# Fitting a minibinder to a DUF1934 protein

How can a small helical protein cover a surface that mixes oily side chains with charges and polar loops? Burying the oily parts is favorable, but polar groups that lose their water need new partners. An 82-residue minibinder faces this problem on its target, a DUF1934 domain-containing protein from Alloprevotella.

Target sequence: MPKQIAITTRLVTRIDNEEEIIEQAVDGLLDIGPENHMLRFTEQDQQTQVHLLVSEERTQLRRNGSFSSAMRFTQGGRFESTYQTPHGPLQMHVVTKQYHTNYDAEGGTLETAYELYLSGRFISQNKLLITWKVYK

Starting binder: MSVLATLRNLLGPAAKQILKKRIRMHVEEGDQTLVMRFVPMSAEDRQNFLDELRRLRDEYPPDSKTAQYVSAFIAFLIEKYQ

Computed backbone of the complex, before any changes:
């Protein structure tokens, strides 16, 4: 039932006028639901499992390692959470500036621009592009 | 589990850059976020974090701003909390 997909991610993060571009290319799984697509993959550098629940108006990105964390992106929205980490609680919030998706049963793209805050302090401006394509 | 691995689990692949910024904010502005996480750590966890910071420092030329900020933070932690 799940489809095998090729996934690329590109994160452009700007911190204090310095840009970094971080790219991954991995294989993963796609589950197509009635109003969303679930992408599942493991990140290259950390072996962290990522679940992306993508819909027209929002995406929830969940990372599962020693603890579970999430980011939620929706046009103009603010998402805040406090995570219990092995080194104590950590507050995070995300302000989504742009959110765009275009997808069908063969693949798609997710583009989102967001600001990241930790403990109320501005950290970075980010542009995230995720592209996936079903293997034949 | 290292601090960087924890941040990657939470924040993804930009975690190293975010850690570097927090260290710079401590050195330049007295930001206590990382210090407040370091203080309650066990002796083993403190040593592991210091070793992680040394590895981070060693990724950069010794005269780079990053290496200097990380070195100053290591010295602060050792002097004040070890």
């Amino acid at each position: 039932m799940p489809k095998q997909i090729a996934i690329t991610t590109r994160l452009v993060t700007r911190i204090d006028n310095e840009e970094e571009i971080i790219e991954q290319a991995v294989d993963g799984l796609l589950d197509i639901g009635p109003e969303n697509h679930m992408l599942r993959f493991t990140e290259q550098d950390q072996q962290t499992q990522v679940h992306l629940l993508v819909s027209e108006e929002r995406t929830q990105l969940r990372r599962n390692g020693s603890f579970s964390s999430a980011m939620r992106f929706t046009q103009g929205g603010r998402f805040e959470s406090t995570y219990q980490t092995p080194h104590g609680p950590l507050q995070m919030h995300v302000v989504t500036k742009q959110y765009h998706t275009n997808y069908d049963a063969e693949g798609g793209t997710l583009e989102t621009a967001y600001e990241l805050y930790l403990s109320g302090r501005f950290i970075s401006q980010n542009k995230l592009l995720i592209t996936w394509k079903v293997y034949k | 589990m290292s601090v960087l691995a924890t941040l990657r689990n939470l924040l993804g692949p930009a975690a190293k850059q975010i850690l570097k910024k927090r260290i710079r904010m401590h050195v330049e502005e007295g930001d206590q976020t990382l210090v407040m996480r370091f203080v309650p750590m066990s002796a083993e966890d403190r040593q592991n974090f210091l070793d992680e910071l040394r590895r981070l420092r060693d990724e950069y030329p010794p005269d780079s701003k990053t290496a200097q900020y990380v070195s100053a933070f290591i010295a602060f932690l050792i002097e004040k909390y070890q």

All structures and outcomes here are computed predictions, not measurements. Each trial mutates the working design, the best binder so far, and only improvements carry forward.

## 1. A14S

Binder loop residue A14 grazes target L11, T13 and I22. Which way does binding move with A14S?

Downward, in the prediction. The variant has no reliable placement on the target. A hydroxyl may be hard to accommodate beside these mostly nonpolar neighbors.

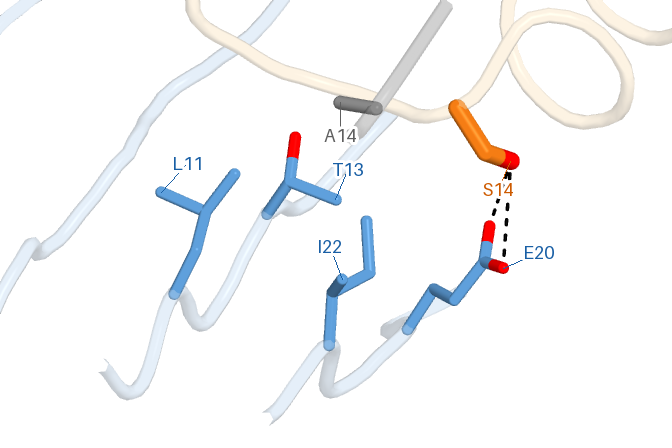
A14S, with the old side chain gray, the new one orange, and target L11, T13, E20 and I22 blue. Here and below, any dashes link polar atoms that lie close in one sampled model; only those that persist from model to model count as bonds in the text.

## 2. P13Y

In the same binder loop, P13 rests against target I22. Is the P13Y variant a tighter or a looser binder than the working design?

Looser, by prediction, and its docking is uncertain. Proline's rigid ring may shape the loop in a way that bulky tyrosine cannot.

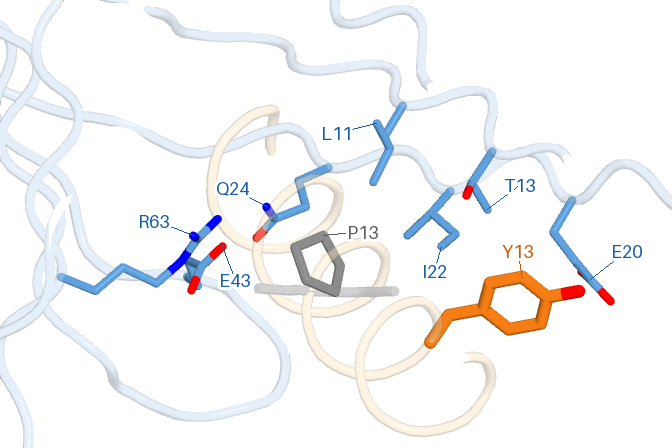
P13Y overlaid on the earlier pose, near target L11, I22 and Q24.

## 3. L10R

L10, in the binder's first helix, nestles among target F67, Y83, L90 and M92. Judge L10R: does binding drop?

Yes, predicted binding drops. No dependable complex emerges, plausibly because burying a charge among oily side chains is costly.

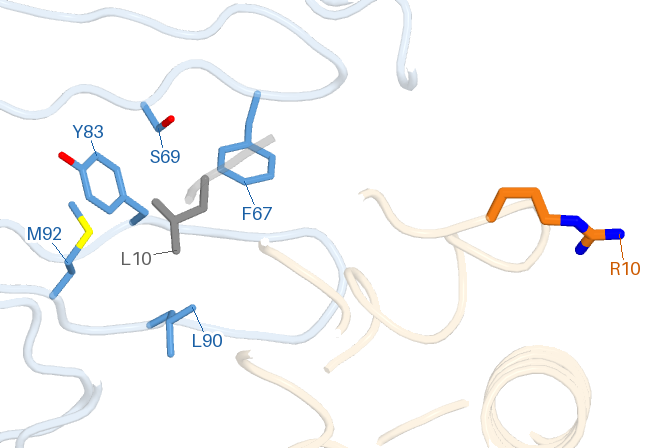
L10R overlaid on the earlier pose, among target F67, Y83, L90 and M92.

## 4. V3I

V3, early in that helix, only brushes target H87. Would the V3I variant bind more weakly or more strongly?

Probably neither; the predictions are roughly equal, so valine stays. Isoleucine meets H87 more fully, apparently to little benefit.

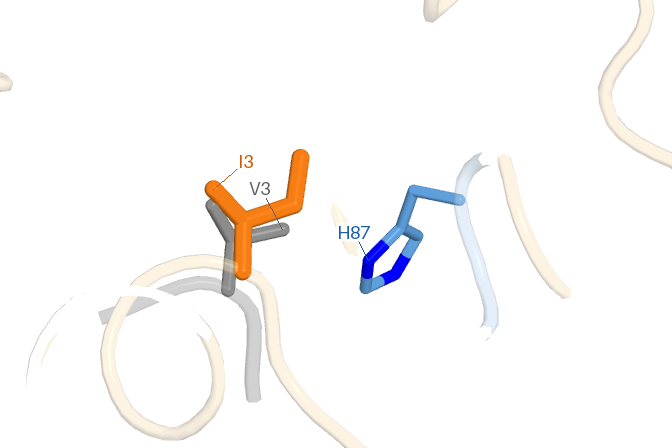
V3I beside target H87.

## 5. S2M, R24H and D31S

Binder loop residue S2 has no lasting target contact. R24 in the second helix and D31 in a loop form salt bridges with target D16 and R121, respectively. How would you describe the joint impact of S2M, R24H and D31S?

Negative, the model suggests, with no clear binding arrangement. Losing the charge pairs is a reasonable explanation, but no single mutation can be blamed.

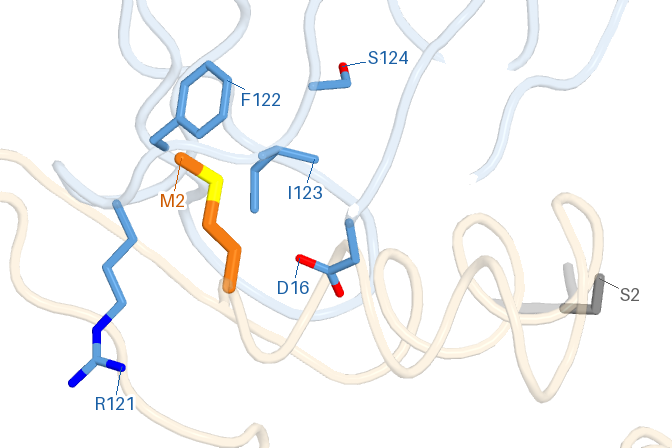
S2M overlaid on the earlier pose, with target D16, R121 and I123.

## 6. M25Y

M25, in the binder's second helix, lies against target R121. True or false: M25Y strengthens binding?

False; computed binding is essentially unchanged, and methionine stays. Tyrosine gives up R121 and skims target D16, suggesting that the original contact is dispensable.

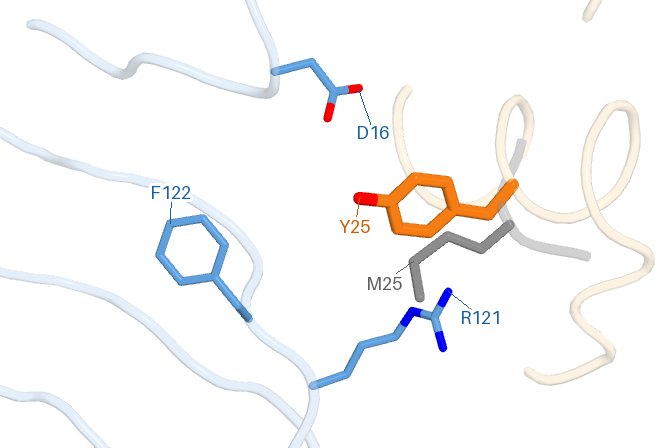
M25Y with target D16, R121 and F122.

## 7. R37L

R37, in the binder's third helix, hydrogen-bonds to the target backbone at H87 and P89. Where does R37L send binding?

Sharply upward, in the prediction, and R37L joins the working design. Leucine makes only light contact with target L90. Elsewhere, binder R8 gains salt bridges to target E43 and D45 while nearing the like-charged R63, and binder M41 eases away from target H87.

The small local contact hardly explains so large a gain. Removing a charge from the edge of a hydrophobic patch may let the whole interface settle better.

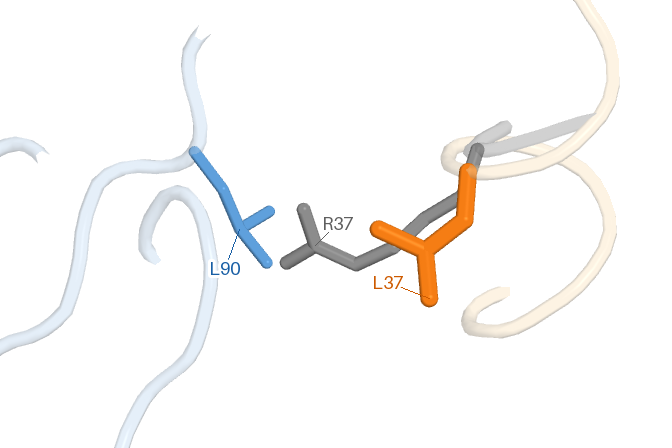
R37L near target L90, with the old binder overlaid on the new pose.

## 8. L11Y

Binder L11, in the first helix, sits against target L116 and L118. Does L11Y make a tighter or a looser binder?

A far looser one, as modelled. Tyrosine keeps L116 and hydrogen-bonds to target S124, but the L118 contact goes, as does the bridge from binder R8 to target E43. A new hydrogen bond probably cannot make up for a poorly fitting shape.

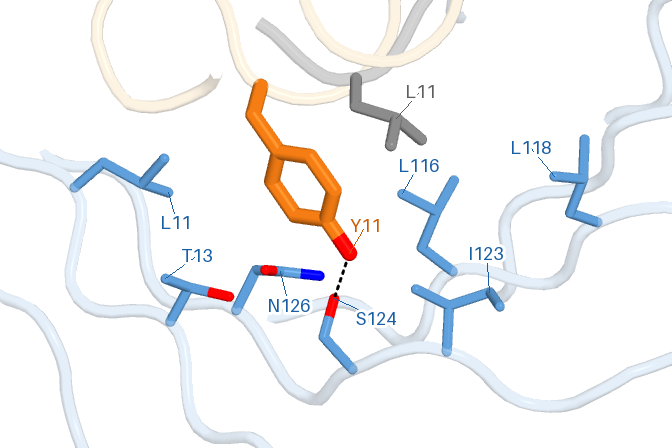
L11Y among target L116, L118 and S124.

## 9. L10W

Binder L10 now touches target F67, Y83 and L90. Consider L10W: does binding fall?

No, predicted binding climbs, and the mutation is kept. Tryptophan reaches target S69, S81, Y83, L90, Q91, M92 and L118 and hydrogen-bonds to S81. Binder M1, V3 and T6 also engage target Y83. The broad ring likely fills this largely hydrophobic pocket better than leucine does.

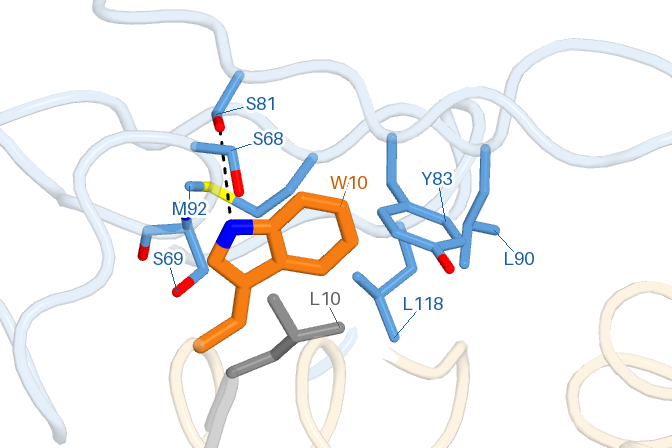
L10W among target S81, Y83, L90, M92 and L118.

## 10. M41R

Binder loop residue M41 lightly touches target H87. Would M41R leave binding weaker or stronger?

Much weaker, the model predicts. Arginine contacts target P86 and H87 and hydrogen-bonds to the P86 backbone. However, the binder shifts: its L7 leaves target L90 and L118, and its M1 loses a backbone hydrogen bond to target Y83. In this setting, the distant losses seem to outweigh the local gain.

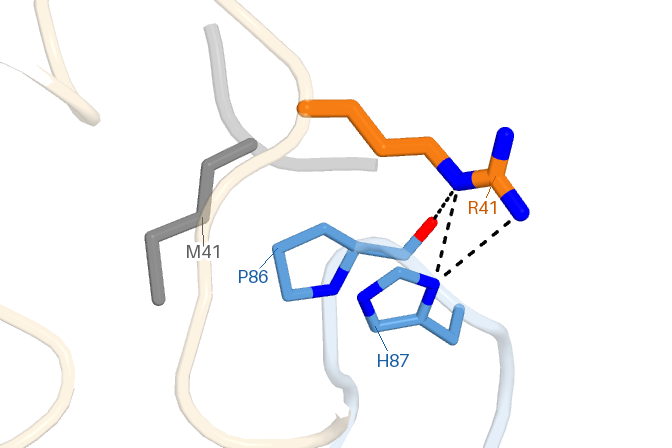
M41R near target P86 and H87, with the old binder overlaid on the new pose.

## 11. W10G

Binder W10 occupies the pocket lined by target Y83, L90, M92 and L118. What impact does W10G have?

A strongly negative one, by prediction. Glycine makes only glancing contacts, and the binder moves. With no side chain, it presumably leaves the pocket empty and may also loosen the helix.

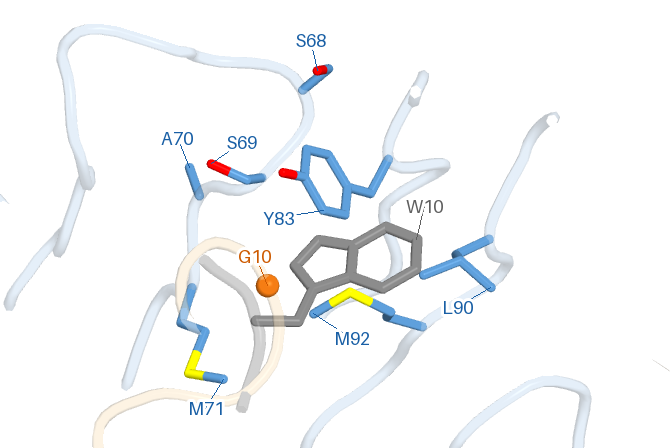
W10G with target M71, Y83, L90 and M92.

## 12. W10M

Besides filling that pocket, binder W10 hydrogen-bonds to target S81. True or false: W10M improves binding?

False; modelled binding weakens. Methionine meets target F67, Y83, L90 and M92, much as leucine does, but misses S81 and L118. Size and shape appear to matter along with oiliness.

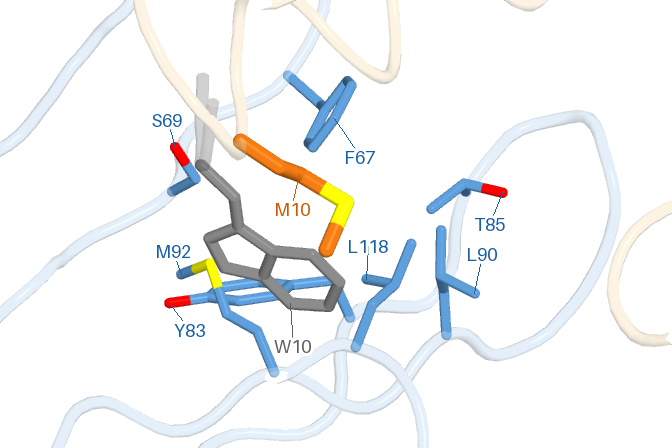
W10M among target F67, Y83, L90 and M92.

## 13. L11I

In the working design, binder L11 now just grazes target L116 and L118. In which direction does L11I move binding?

Steeply downward, in the prediction, leaving no trustworthy placement. Such light contacts do not explain the loss. Isoleucine branches closer to the backbone, which may disturb the helix or its fit.

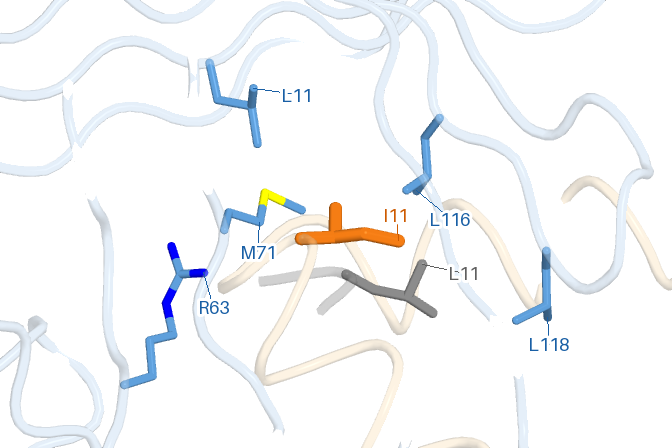
L11I near target M71, L116 and L118.

## 14. R8K, L11F and M41R

In the binder, first-helix R8 now lacks a steady partner, L11 skims target L116 and L118, and M41 brushes target H87. Do R8K, L11F and M41R together tighten or loosen binding?

They are predicted to loosen it greatly, and no convincing complex forms. L11F is a suspect, given the other substitutions there, but this trial does not isolate it.

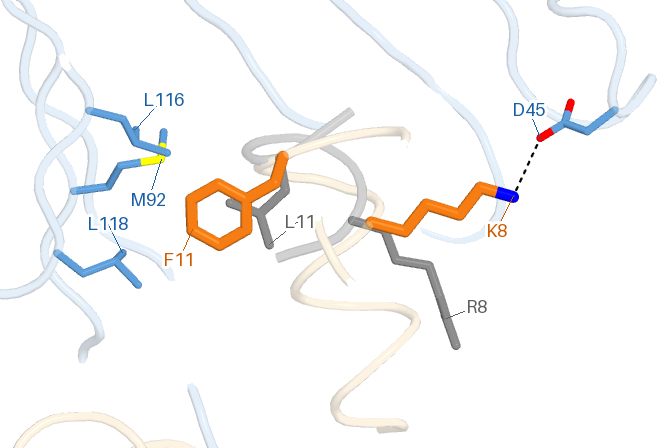
L11F and R8K with target D45, M92, L116 and L118.

## 15. R8K

Binder R8 still has no persistent target contact. Judge R8K alone: does binding drop?

No, computed binding holds steady, and the working design is unchanged. Lysine also finds no stable partner, though binder S42 gains contact with target P86. Exchanging one unpaired positive charge for another probably matters little.

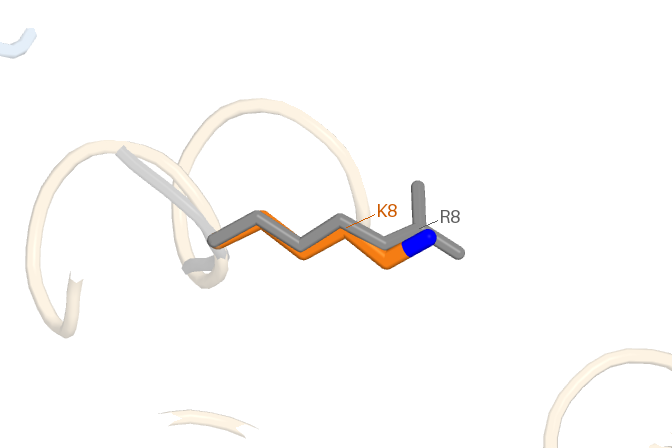
R8K, with no target residue close enough to draw.

## 16. R22L

R22, in the binder's second helix, hydrogen-bonds to the target backbone at F122 and I123 and leans on I123. Would R22L weaken or strengthen binding?

Probably neither; the predictions are about level, so arginine stays. Leucine meets target L118 as the binder shifts. Binder K21 gains contact with target D16, while binder M1, V3 and T6 release target Y83. Gains and losses may cancel.

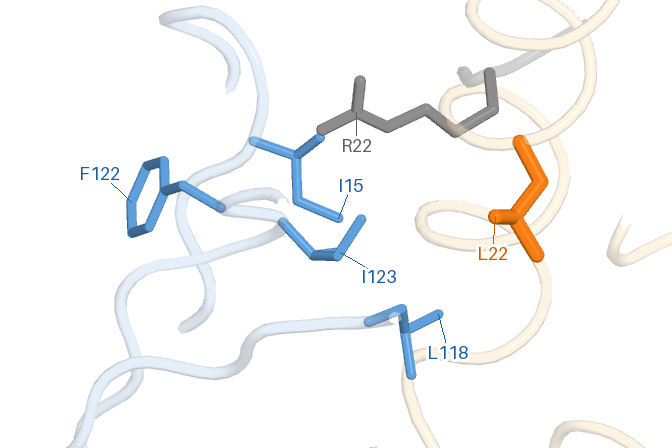
R22L near target I15, L118, F122 and I123.

## 17. R8K, R22L and M41R

Binder R8 is unpaired, R22 holds the target backbone at F122 and I123, and M41 grazes target H87. How would you rate R8K, R22L and M41R together?

Their predicted impact is positive, and all three are kept. K8 lightly touches target T48 and R63, L22 skims target L118 and I123, and R41 engages target P86 and H87. The binder shifts, losing some contact with target Y83 and L90, while its K21 settles against target D16 and I123 and its R24 gains a salt bridge to D16.

None of these mutations helps alone, so the credit belongs to the combination. Perhaps releasing the backbone bonds of R22 lets the binder accommodate R41.

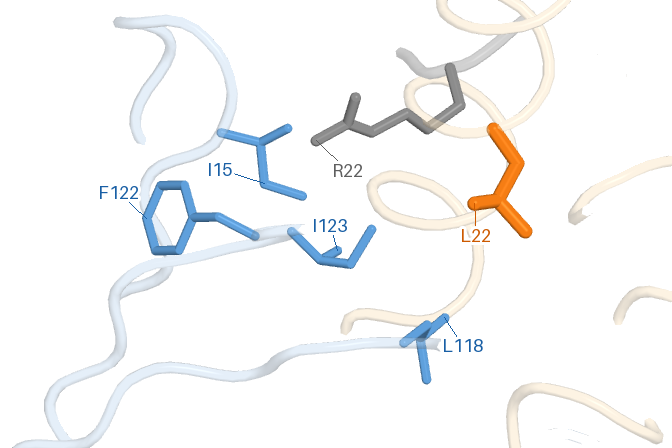
R22L in the triple variant, near target I15, L118, F122 and I123.

## What this target wants

The best design carries R8K, L10W, R22L, R37L and M41R, and is predicted to bind far better than the start.

Final binder: MSVLATLKNWLGPAAKQILKKLIRMHVEEGDQTLVMLFVPRSAEDRQNFLDELRRLRDEYPPDSKTAQYVSAFIAFLIEKYQ

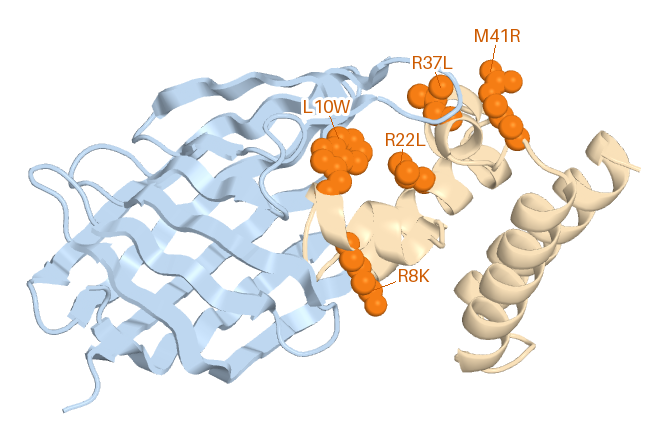
The final complex, with the target pale blue, the binder pale orange and the mutated side chains as orange spheres.

The predictions favor a large aromatic side chain at binder position 10, where tryptophan meets target Y83, L90, M92 and L118. They prefer leucine to arginine at binder position 37, beside target T85, H87 and L90. They also favor keeping binder L11 and the compact P13 and A14.

Around this hydrophobic center, the modelled interface pairs opposite charges: binder K21 and R24 with target D16, and binder D31 with target R121. Arginine at binder position 41 is favored only alongside K8 and L22.

The predictions argue against a charged or smaller residue at position 10, a different shape at 11, and probably the removal of the salt bridges. They also warn against judging a mutation by its new hydrogen bond alone, since the rest of the interface may pay for it.